Side-chain changes in a minibinder against transmembrane protein 256 homolog

The target is transmembrane protein 256 homolog from Pentapetalae: MPLSPLLPRPKLKRNQAMNPRLWHKVAAISGIAALGLGTYGSHGFKPNDPTYKQVWQTASLYHLVHTAALLAAPLTKHPNIFGGLLTAGIMAFSGTCYVVAYLEDRSYSRLAPFGGFAFIGAWASLLF

The starting design is a 91-residue minibinder: SEVEELEMEEKSLKTQIQQIKIYLAVLRIVKRLLKEYLKHTNDPEDKEFIKEILKTAYFMSKLAKFHLKSLKKELKKVEKELKEAKKKASQ

Here is the predicted structure of the unmutated complex.
């Protein structure tokens, strides 16, 4: 049974996957960034068009939640696929939304759908 | 207007509070899963790594709880200001 919760997935083996400690580090860095950007969104971000506050808040939610998920990547069957796709999704979706909100220009949203696909791919990778 | 600005700020704070609560709920699940894996892991190196990840999850939760408390305080301040602004506008 893949993805079974009864016992941990096999031991972290040297040379069989990208270093699982990488994804722990990425999650920690992303977690600090997400809280910092969320705090900025609460107290410092004052857009001319207030609808961009909602765009920033969406970026912040997806950033925080997928960072928490990324923290678990070393324990997944495919840490590099799960961790890599989550990281790509955070950068493409949340990063793009932060830029769109900050610049108040929705033309910068072109990468956001690709971030959404990356998130979907990450979750789907848990099925194999 | 002052009322409209305060209403938008109130809505923004309520949304952020809910988002931090969701984040904390997800972290709570992650911590629970890490604890279960720790109980069933025998390799000392893997055990130490899982403990490191768990420590990070606790740190993230602590910071998020601090931020949540700050947001709740700010929301109460804004709600008080909004009540006063509405009273003033009705005169």
């Amino acid at each position: 049974m893949p993805l079974s919760p009864l016992l941990p997935r096999p031991k972290l083996k040297r040379n069989q996957a990208m270093n699982p400690r990488l994804w722990h580090k990425v999650a920690a860095i992303s977690g600090i960034a997400a809280l910092g950007l969320g705090t900025y969104g609460s107290h410092g971000f004052k857009p001319n068009d207030p609808t961009y506050k909602q765009v920033w808040q969406t970026a912040s939610l997806y950033h925080l939640v997928h960072t928490a998920a990324l923290l678990a990547a070393p324990l997944t069957k495919h840490p590099n696929i799960f961790g890599g796709l989550l990281t790509a999704g955070i950068m493409a979706f949340s990063g793009t939304c932060y830029v769109v909100a900050y610049l108040e220009d929705r033309s910068y949203s072109r990468l956001a759908p690709f971030g959404g696909f990356a998130f979907i791919g990450a979750w789907a990778s848990l099925l194999f | 207007s002052e009322v409209e600005e305060l209403e938008m700020e109130e809505k923004s704070l309520k949304t952020q509070i809910q988002q931090i609560k969701i984040y904390l709920a997800v972290l709570r699940i992650v911590k629970r899963l890490l604890k279960e894996y720790l109980k069933h892991t025998n390799d000392p190196e893997d055990k130490e790594f899982i403990k490191e990840i768990l420590k990070t999850a606790y740190f993230m939760s602590k910071l998020a709880k601090f931020h949540l408390k700050s947001l709740k305080k700010e929301l109460k301040k804004v709600e008080k200001e909004l009540k006063e602004a509405k009273k003033k506008a009705s005169q």

The site is helical and largely hydrophobic, with polar residues at its edges. Binder helix 1 runs from target Pro50, Ser42 and Gln57 along Leu61, Leu64 and Ala68 to Leu75. Helix 2 meets target Pro20, Arg21, His24 and Leu71, then Leu35 and Thr39. All structures and binding outcomes described here are computed, not measured. Each variant is built on and compared with the working design, the best found up to that point.

D43N leaves predicted affinity about the same. Binder Asp43, in the loop between the helices, only grazes target Lys11, and the neutral asparagine has no lasting contact. The charge seems to matter little, and the starting design is retained.

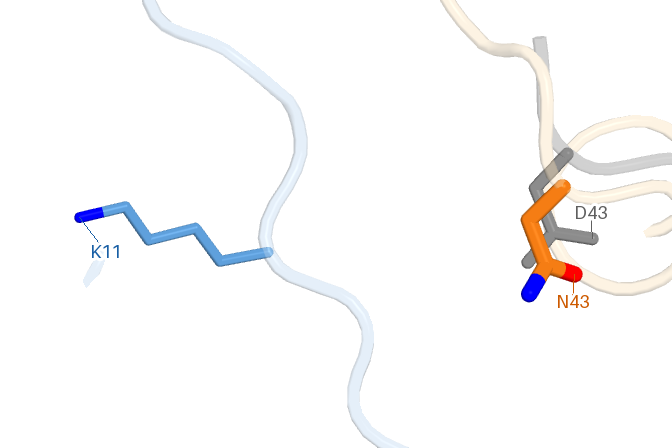
D43N beside target Lys11, with the old side chain in gray, the new one in orange and the target in blue. These views use one predicted model apiece and draw its polar contacts as dashes; the discussion ignores those that don't recur across predictions.

A64L is predicted to bind far worse and is dropped. Ala64, on binder helix 2, lies just within reach of target Leu35; with leucine there, the complex cannot be modelled reliably. The branched side chain may fit poorly, but no contacts are available to confirm this.

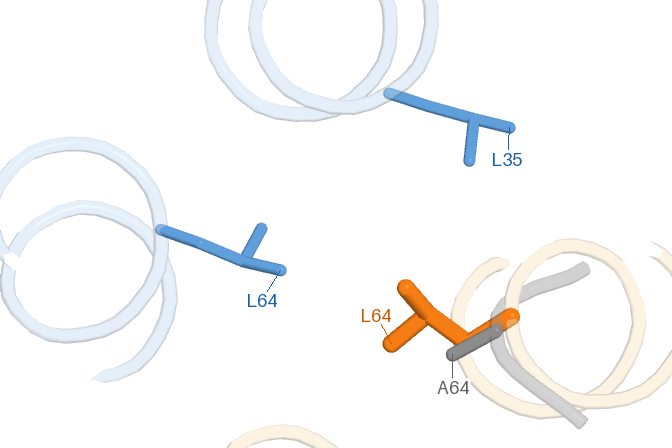
A64L with target Leu35 and Leu64.

Y37M with F49W is expected to reduce affinity greatly, and neither is kept. Binder Tyr37 rests on target Leu75, while binder Phe49 sits among target Leu12, Pro20, Arg21, His24 and Pro74. The variant has no dependable placement. Tryptophan could crowd that cluster, but its effect cannot be separated from the methionine's.

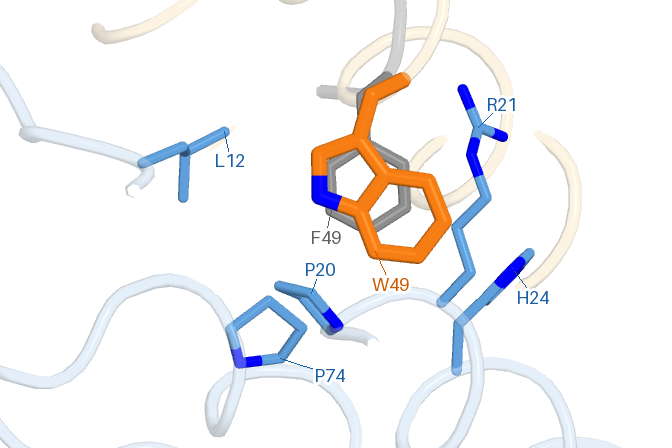
F49W among target Leu12, Pro20, Arg21, His24 and Pro74.

Y23F, E45I and A64Q together make little difference to predicted binding and are not adopted. Binder Phe23 covers target Leu64 and Ala68 as tyrosine did, suggesting that the hydroxyl is dispensable. Binder Ile45 gains a faint contact with target Arg21, and binder Gln64 skims target Leu35 and Leu64. Since glutamine is tolerated here, size alone probably does not explain the A64L result.

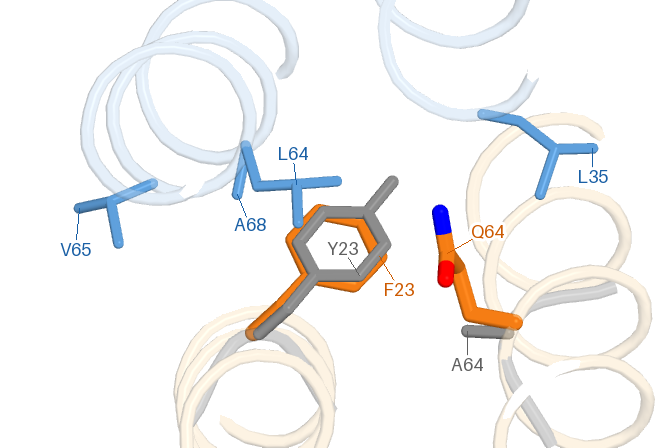
Y23F and A64Q near target Leu35, Leu64, Val65 and Ala68.

With V30R, L34Y and M60L, predicted affinity is far lower, and the set is discarded. In the working design, binder Val30 brushes target Ala68 and Leu71, binder Leu34 meets target Leu75, and binder Met60 lies loosely over the patch around target Gly31. No convincing complex emerges for the variant. A charged arginine on this nonpolar surface is a plausible cause, though no change is isolated.

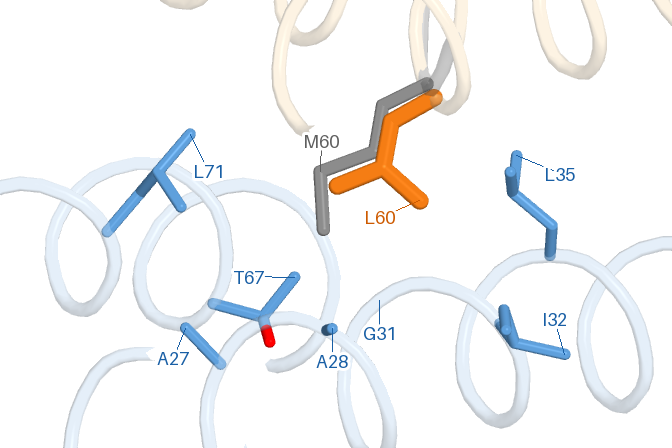
M60L facing target Ala27, Ala28, Gly31, Thr67 and Leu71.

I22M with E52T is predicted to bind more weakly, so the starting design stands. Binder Ile22 sits against target Leu61, which methionine scarcely reaches. Binder Glu52 lightly contacts target Arg21 and His24, whereas threonine reaches only His24. Binder Thr15 and Val26 also lose their packing, so a looser helix 1 may outweigh a new salt bridge from binder Glu45 to target Arg21.

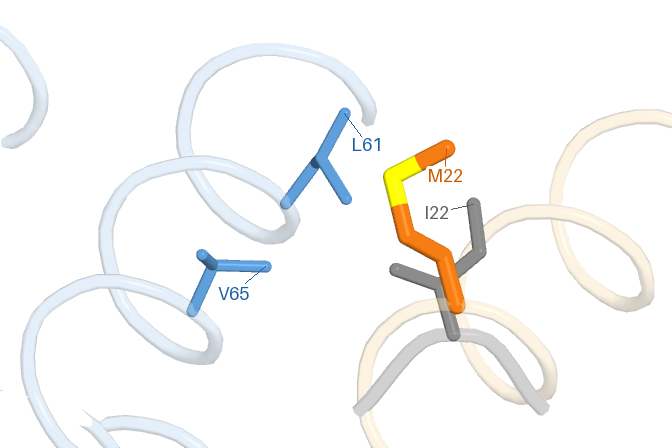
I22M beside target Leu61 and Val65.

L34Y alone is predicted to bind far more tightly and becomes the working design. Leucine at this helix 1 position contacted only target Leu75. Tyrosine keeps that contact, adds target Ala72 and donates a hydrogen bond to the backbone of target Leu71. A ring tipped with a hydroxyl appears to suit a nonpolar patch with an accessible carbonyl. The earlier triple variant therefore probably suffered from V30R, M60L or the combination.

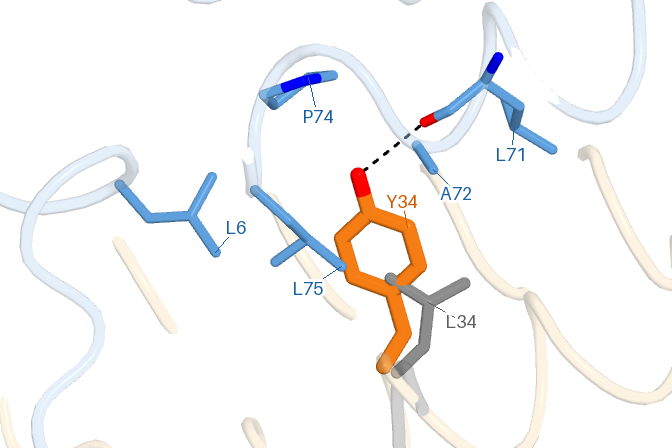
L34Y with target Leu71, Ala72, Pro74 and Leu75.

V30A with E52N is predicted to diminish binding sharply and is rejected. Binder Val30 now nestles against target Leu71 and Ala72, and the shorter alanine holds neither. Binder Glu52 now forms a salt bridge with target Arg21, which gives way to a backbone hydrogen bond from Asn52 to target His24. This pair alone cannot show which loss matters.

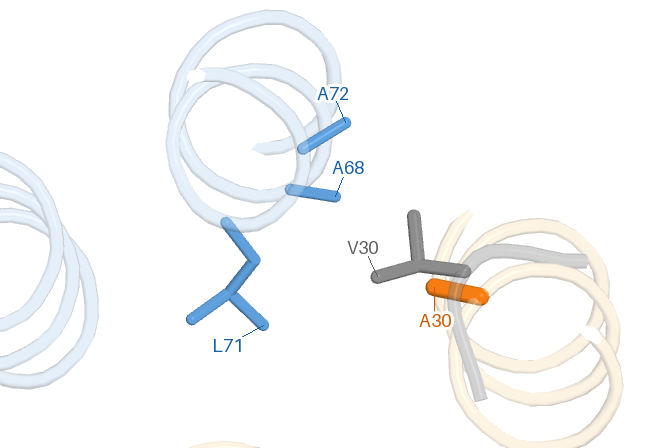
V30A opposite target Ala68, Leu71 and Ala72.

Y34F lowers predicted affinity, so tyrosine stays. Binder Phe34 lies against target Leu71, Ala72 and Leu75 but cannot make the hydrogen bond to the Leu71 backbone. New contacts elsewhere, including a salt bridge from binder Asp43 to target Arg14, do not compensate. With an aromatic ring at this position, the hydroxyl appears to contribute.

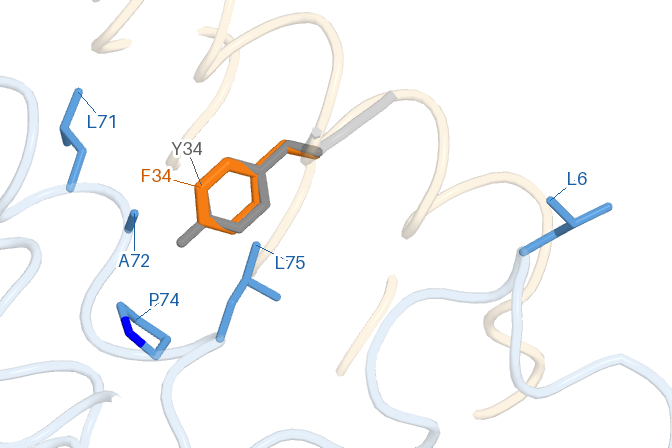
Y34F against target Leu71, Ala72 and Leu75.

Q19R is expected to reduce affinity and is not carried forward. Gln19, on binder helix 1, hydrogen-bonds to the backbone of target Gln57 and leans on Gln57 and Leu61. Arginine retains only the Leu61 contact, and its length or charge may be hard to accommodate here.

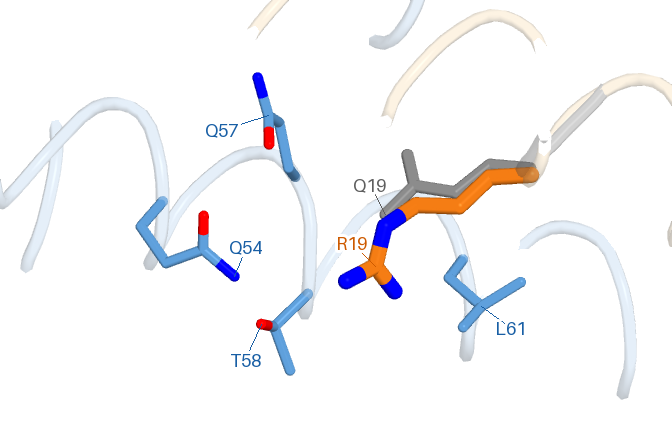
Q19R near target Gln54, Gln57, Thr58 and Leu61.

Q19N with Y37V is predicted to bind better, and both enter the working design. Binder Asn19 keeps target Leu61 but, like arginine, loses Gln57, so that loss alone is unlikely to explain Q19R. Binder Val37 holds target Leu75 while giving up the tyrosine's contact with target Leu3, and binder Thr15 regains target Gln57. Smaller side chains may let helix 1 settle better, although the contacts do not clearly explain the gain or assign it to either change.

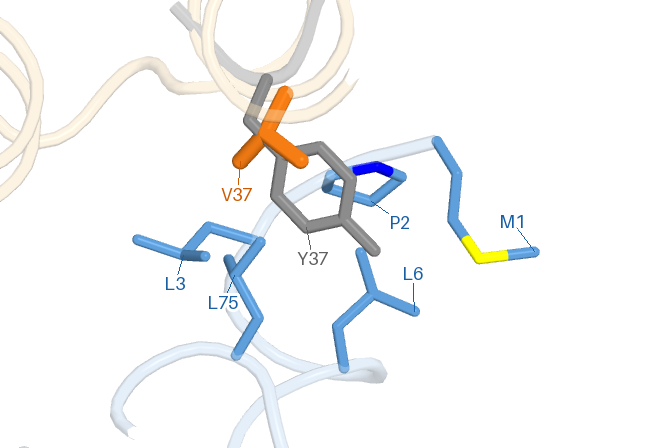
Y37V with target Pro2, Leu3, Leu6 and Leu75.

E52Q has no appreciable effect on predicted affinity, and glutamate remains. Binder Gln52 loses the salt bridge to target Arg21 and only skirts Arg21 and His24. The bridge thus seems to add little, which points toward V30A as the likelier liability in the earlier pair, without clearing asparagine.

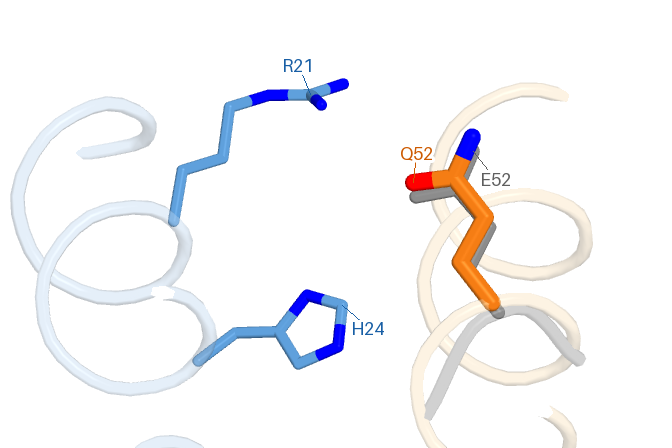
E52Q beside target Arg21 and His24.

Y34M with F49Y is predicted to bind about as well as the working design, which is retained. Binder Met34 contacts only target Leu75, losing Ala72 and the backbone hydrogen bond. Binder Tyr49 keeps target Arg21, His24 and Pro74 and trades Pro20 for Leu12. Farther away, binder Gln16 moves its hydrogen bond from target Ser42 to Ser60. The contacts do not explain the even outcome; the changes may offset each other, but Tyr34 is evidently not required in every setting.

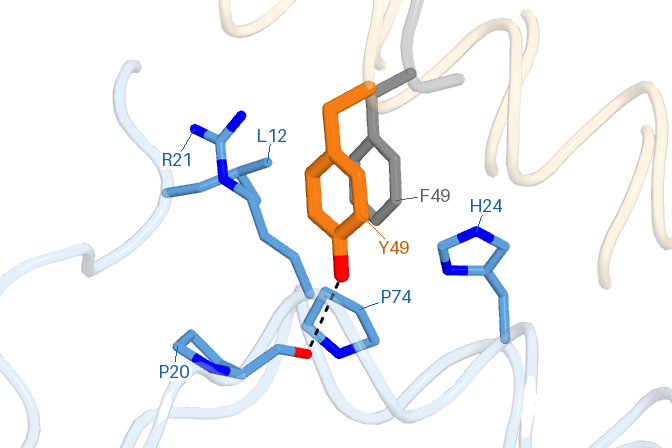
F49Y among target Leu12, Pro20, Arg21, His24 and Pro74.

After K11R, predicted affinity is essentially unchanged, and lysine is kept. Neither side chain at this position on binder helix 1 makes a persistent target contact, and both carry the same charge.

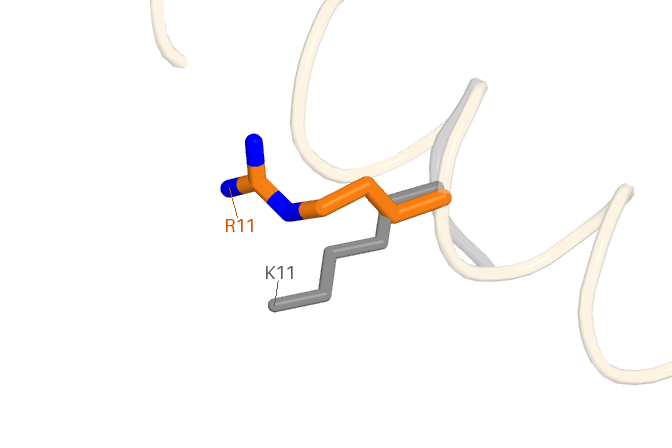
K11R, with no target residue near enough to be drawn.

Q16D, H40E and F49L together are expected to enhance affinity, and all are carried forward. Binder Gln16 hydrogen-bonded to target Ser42 and rested against Ser42 and Gln57; aspartate hydrogen-bonds to both. Binder His40 grazed target Pro2 and Leu3, while glutamate has no stable partner. Binder Leu49 keeps target Pro20 and Arg21 but releases His24 and Pro74. A short carboxylate accepting bonds from both polar side chains is a plausible source of the gain, but the individual effects are unresolved.

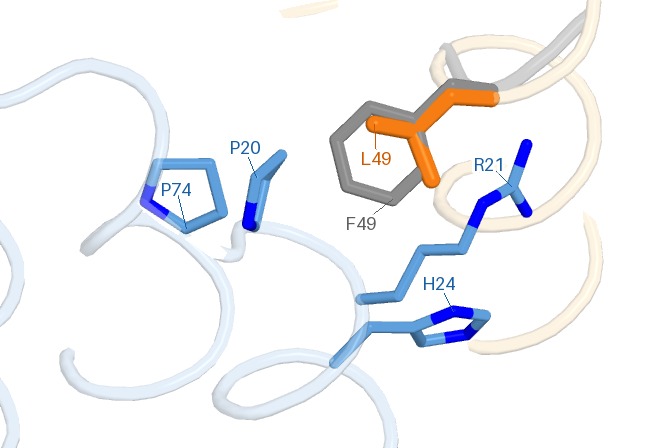
F49L near target Pro20, Arg21, His24 and Pro74.

Y23L with A57Y is predicted to bind worse and is set aside. Binder Tyr23 spans target Leu64 and Ala68, whereas leucine reaches only Leu64. Binder Tyr57, despite its bulk, makes the same marginal contact with target Leu71 as alanine. Helix 2 contacts also shift, with binder Met60 gaining target Gly31 and Leu35, and binder His67 exchanging target Leu35 for a hydrogen bond to Ser42. Either the lost ring or the added bulk could be responsible.

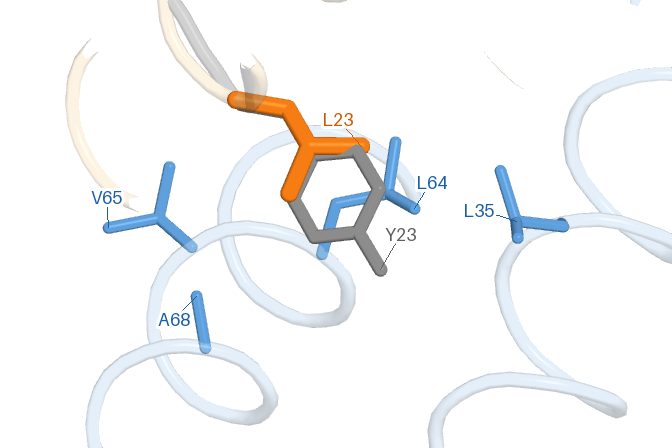
Y23L with target Leu35, Leu64, Val65 and Ala68.

The best design overall carries Q16D, Q19N, L34Y, Y37V, H40E and F49L: SEVEELEMEEKSLKTDIQNIKIYLAVLRIVKRLYKEVLKETNDPEDKELIKEILKTAYFMSKLAKFHLKSLKKELKKVEKELKEAKKKASQ

It is predicted to bind far more tightly than the starting design, and its interface is modelled with confidence. In this complex, binder Asn19 does hydrogen-bond to the backbone of target Gln57, as the original glutamine did.

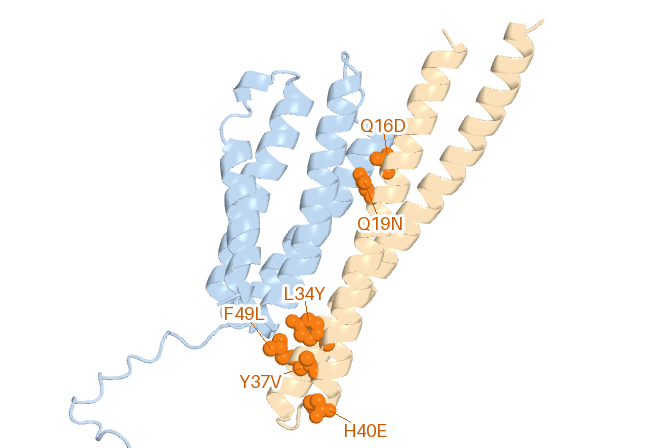
The final complex, with the target in pale blue, the binder in pale orange and side chains that differ from the start as orange spheres.

The predictions favor a binder whose helix 1 is polar where it meets target Ser42 and Gln57, through Ser12 and the short side chains of Asp16 and Asn19. Beyond these, they favor hydrophobic cover of the target stretch from Leu61 to Leu75, supplied by binder Ile22, an aromatic ring at 23, Val26, Leu27, Val30 and Val37. The clearest single preference is tyrosine at binder position 34, which combines packing with a hydrogen bond to the target backbone. On helix 2, nonpolar Leu49, Ile53 and Leu63 provide packing along with His67, and Thr56 hydrogen-bonds to target His24; the charges at binder positions 43 and 52 appear optional. The predictions disfavor leucine at binder position 64, arginine at 19 and phenylalanine in place of Tyr34. On the weaker evidence of combined changes, they also argue against alanine or arginine at 30, tryptophan at 49, methionine at 22, and leucine at 23 paired with tyrosine at 57.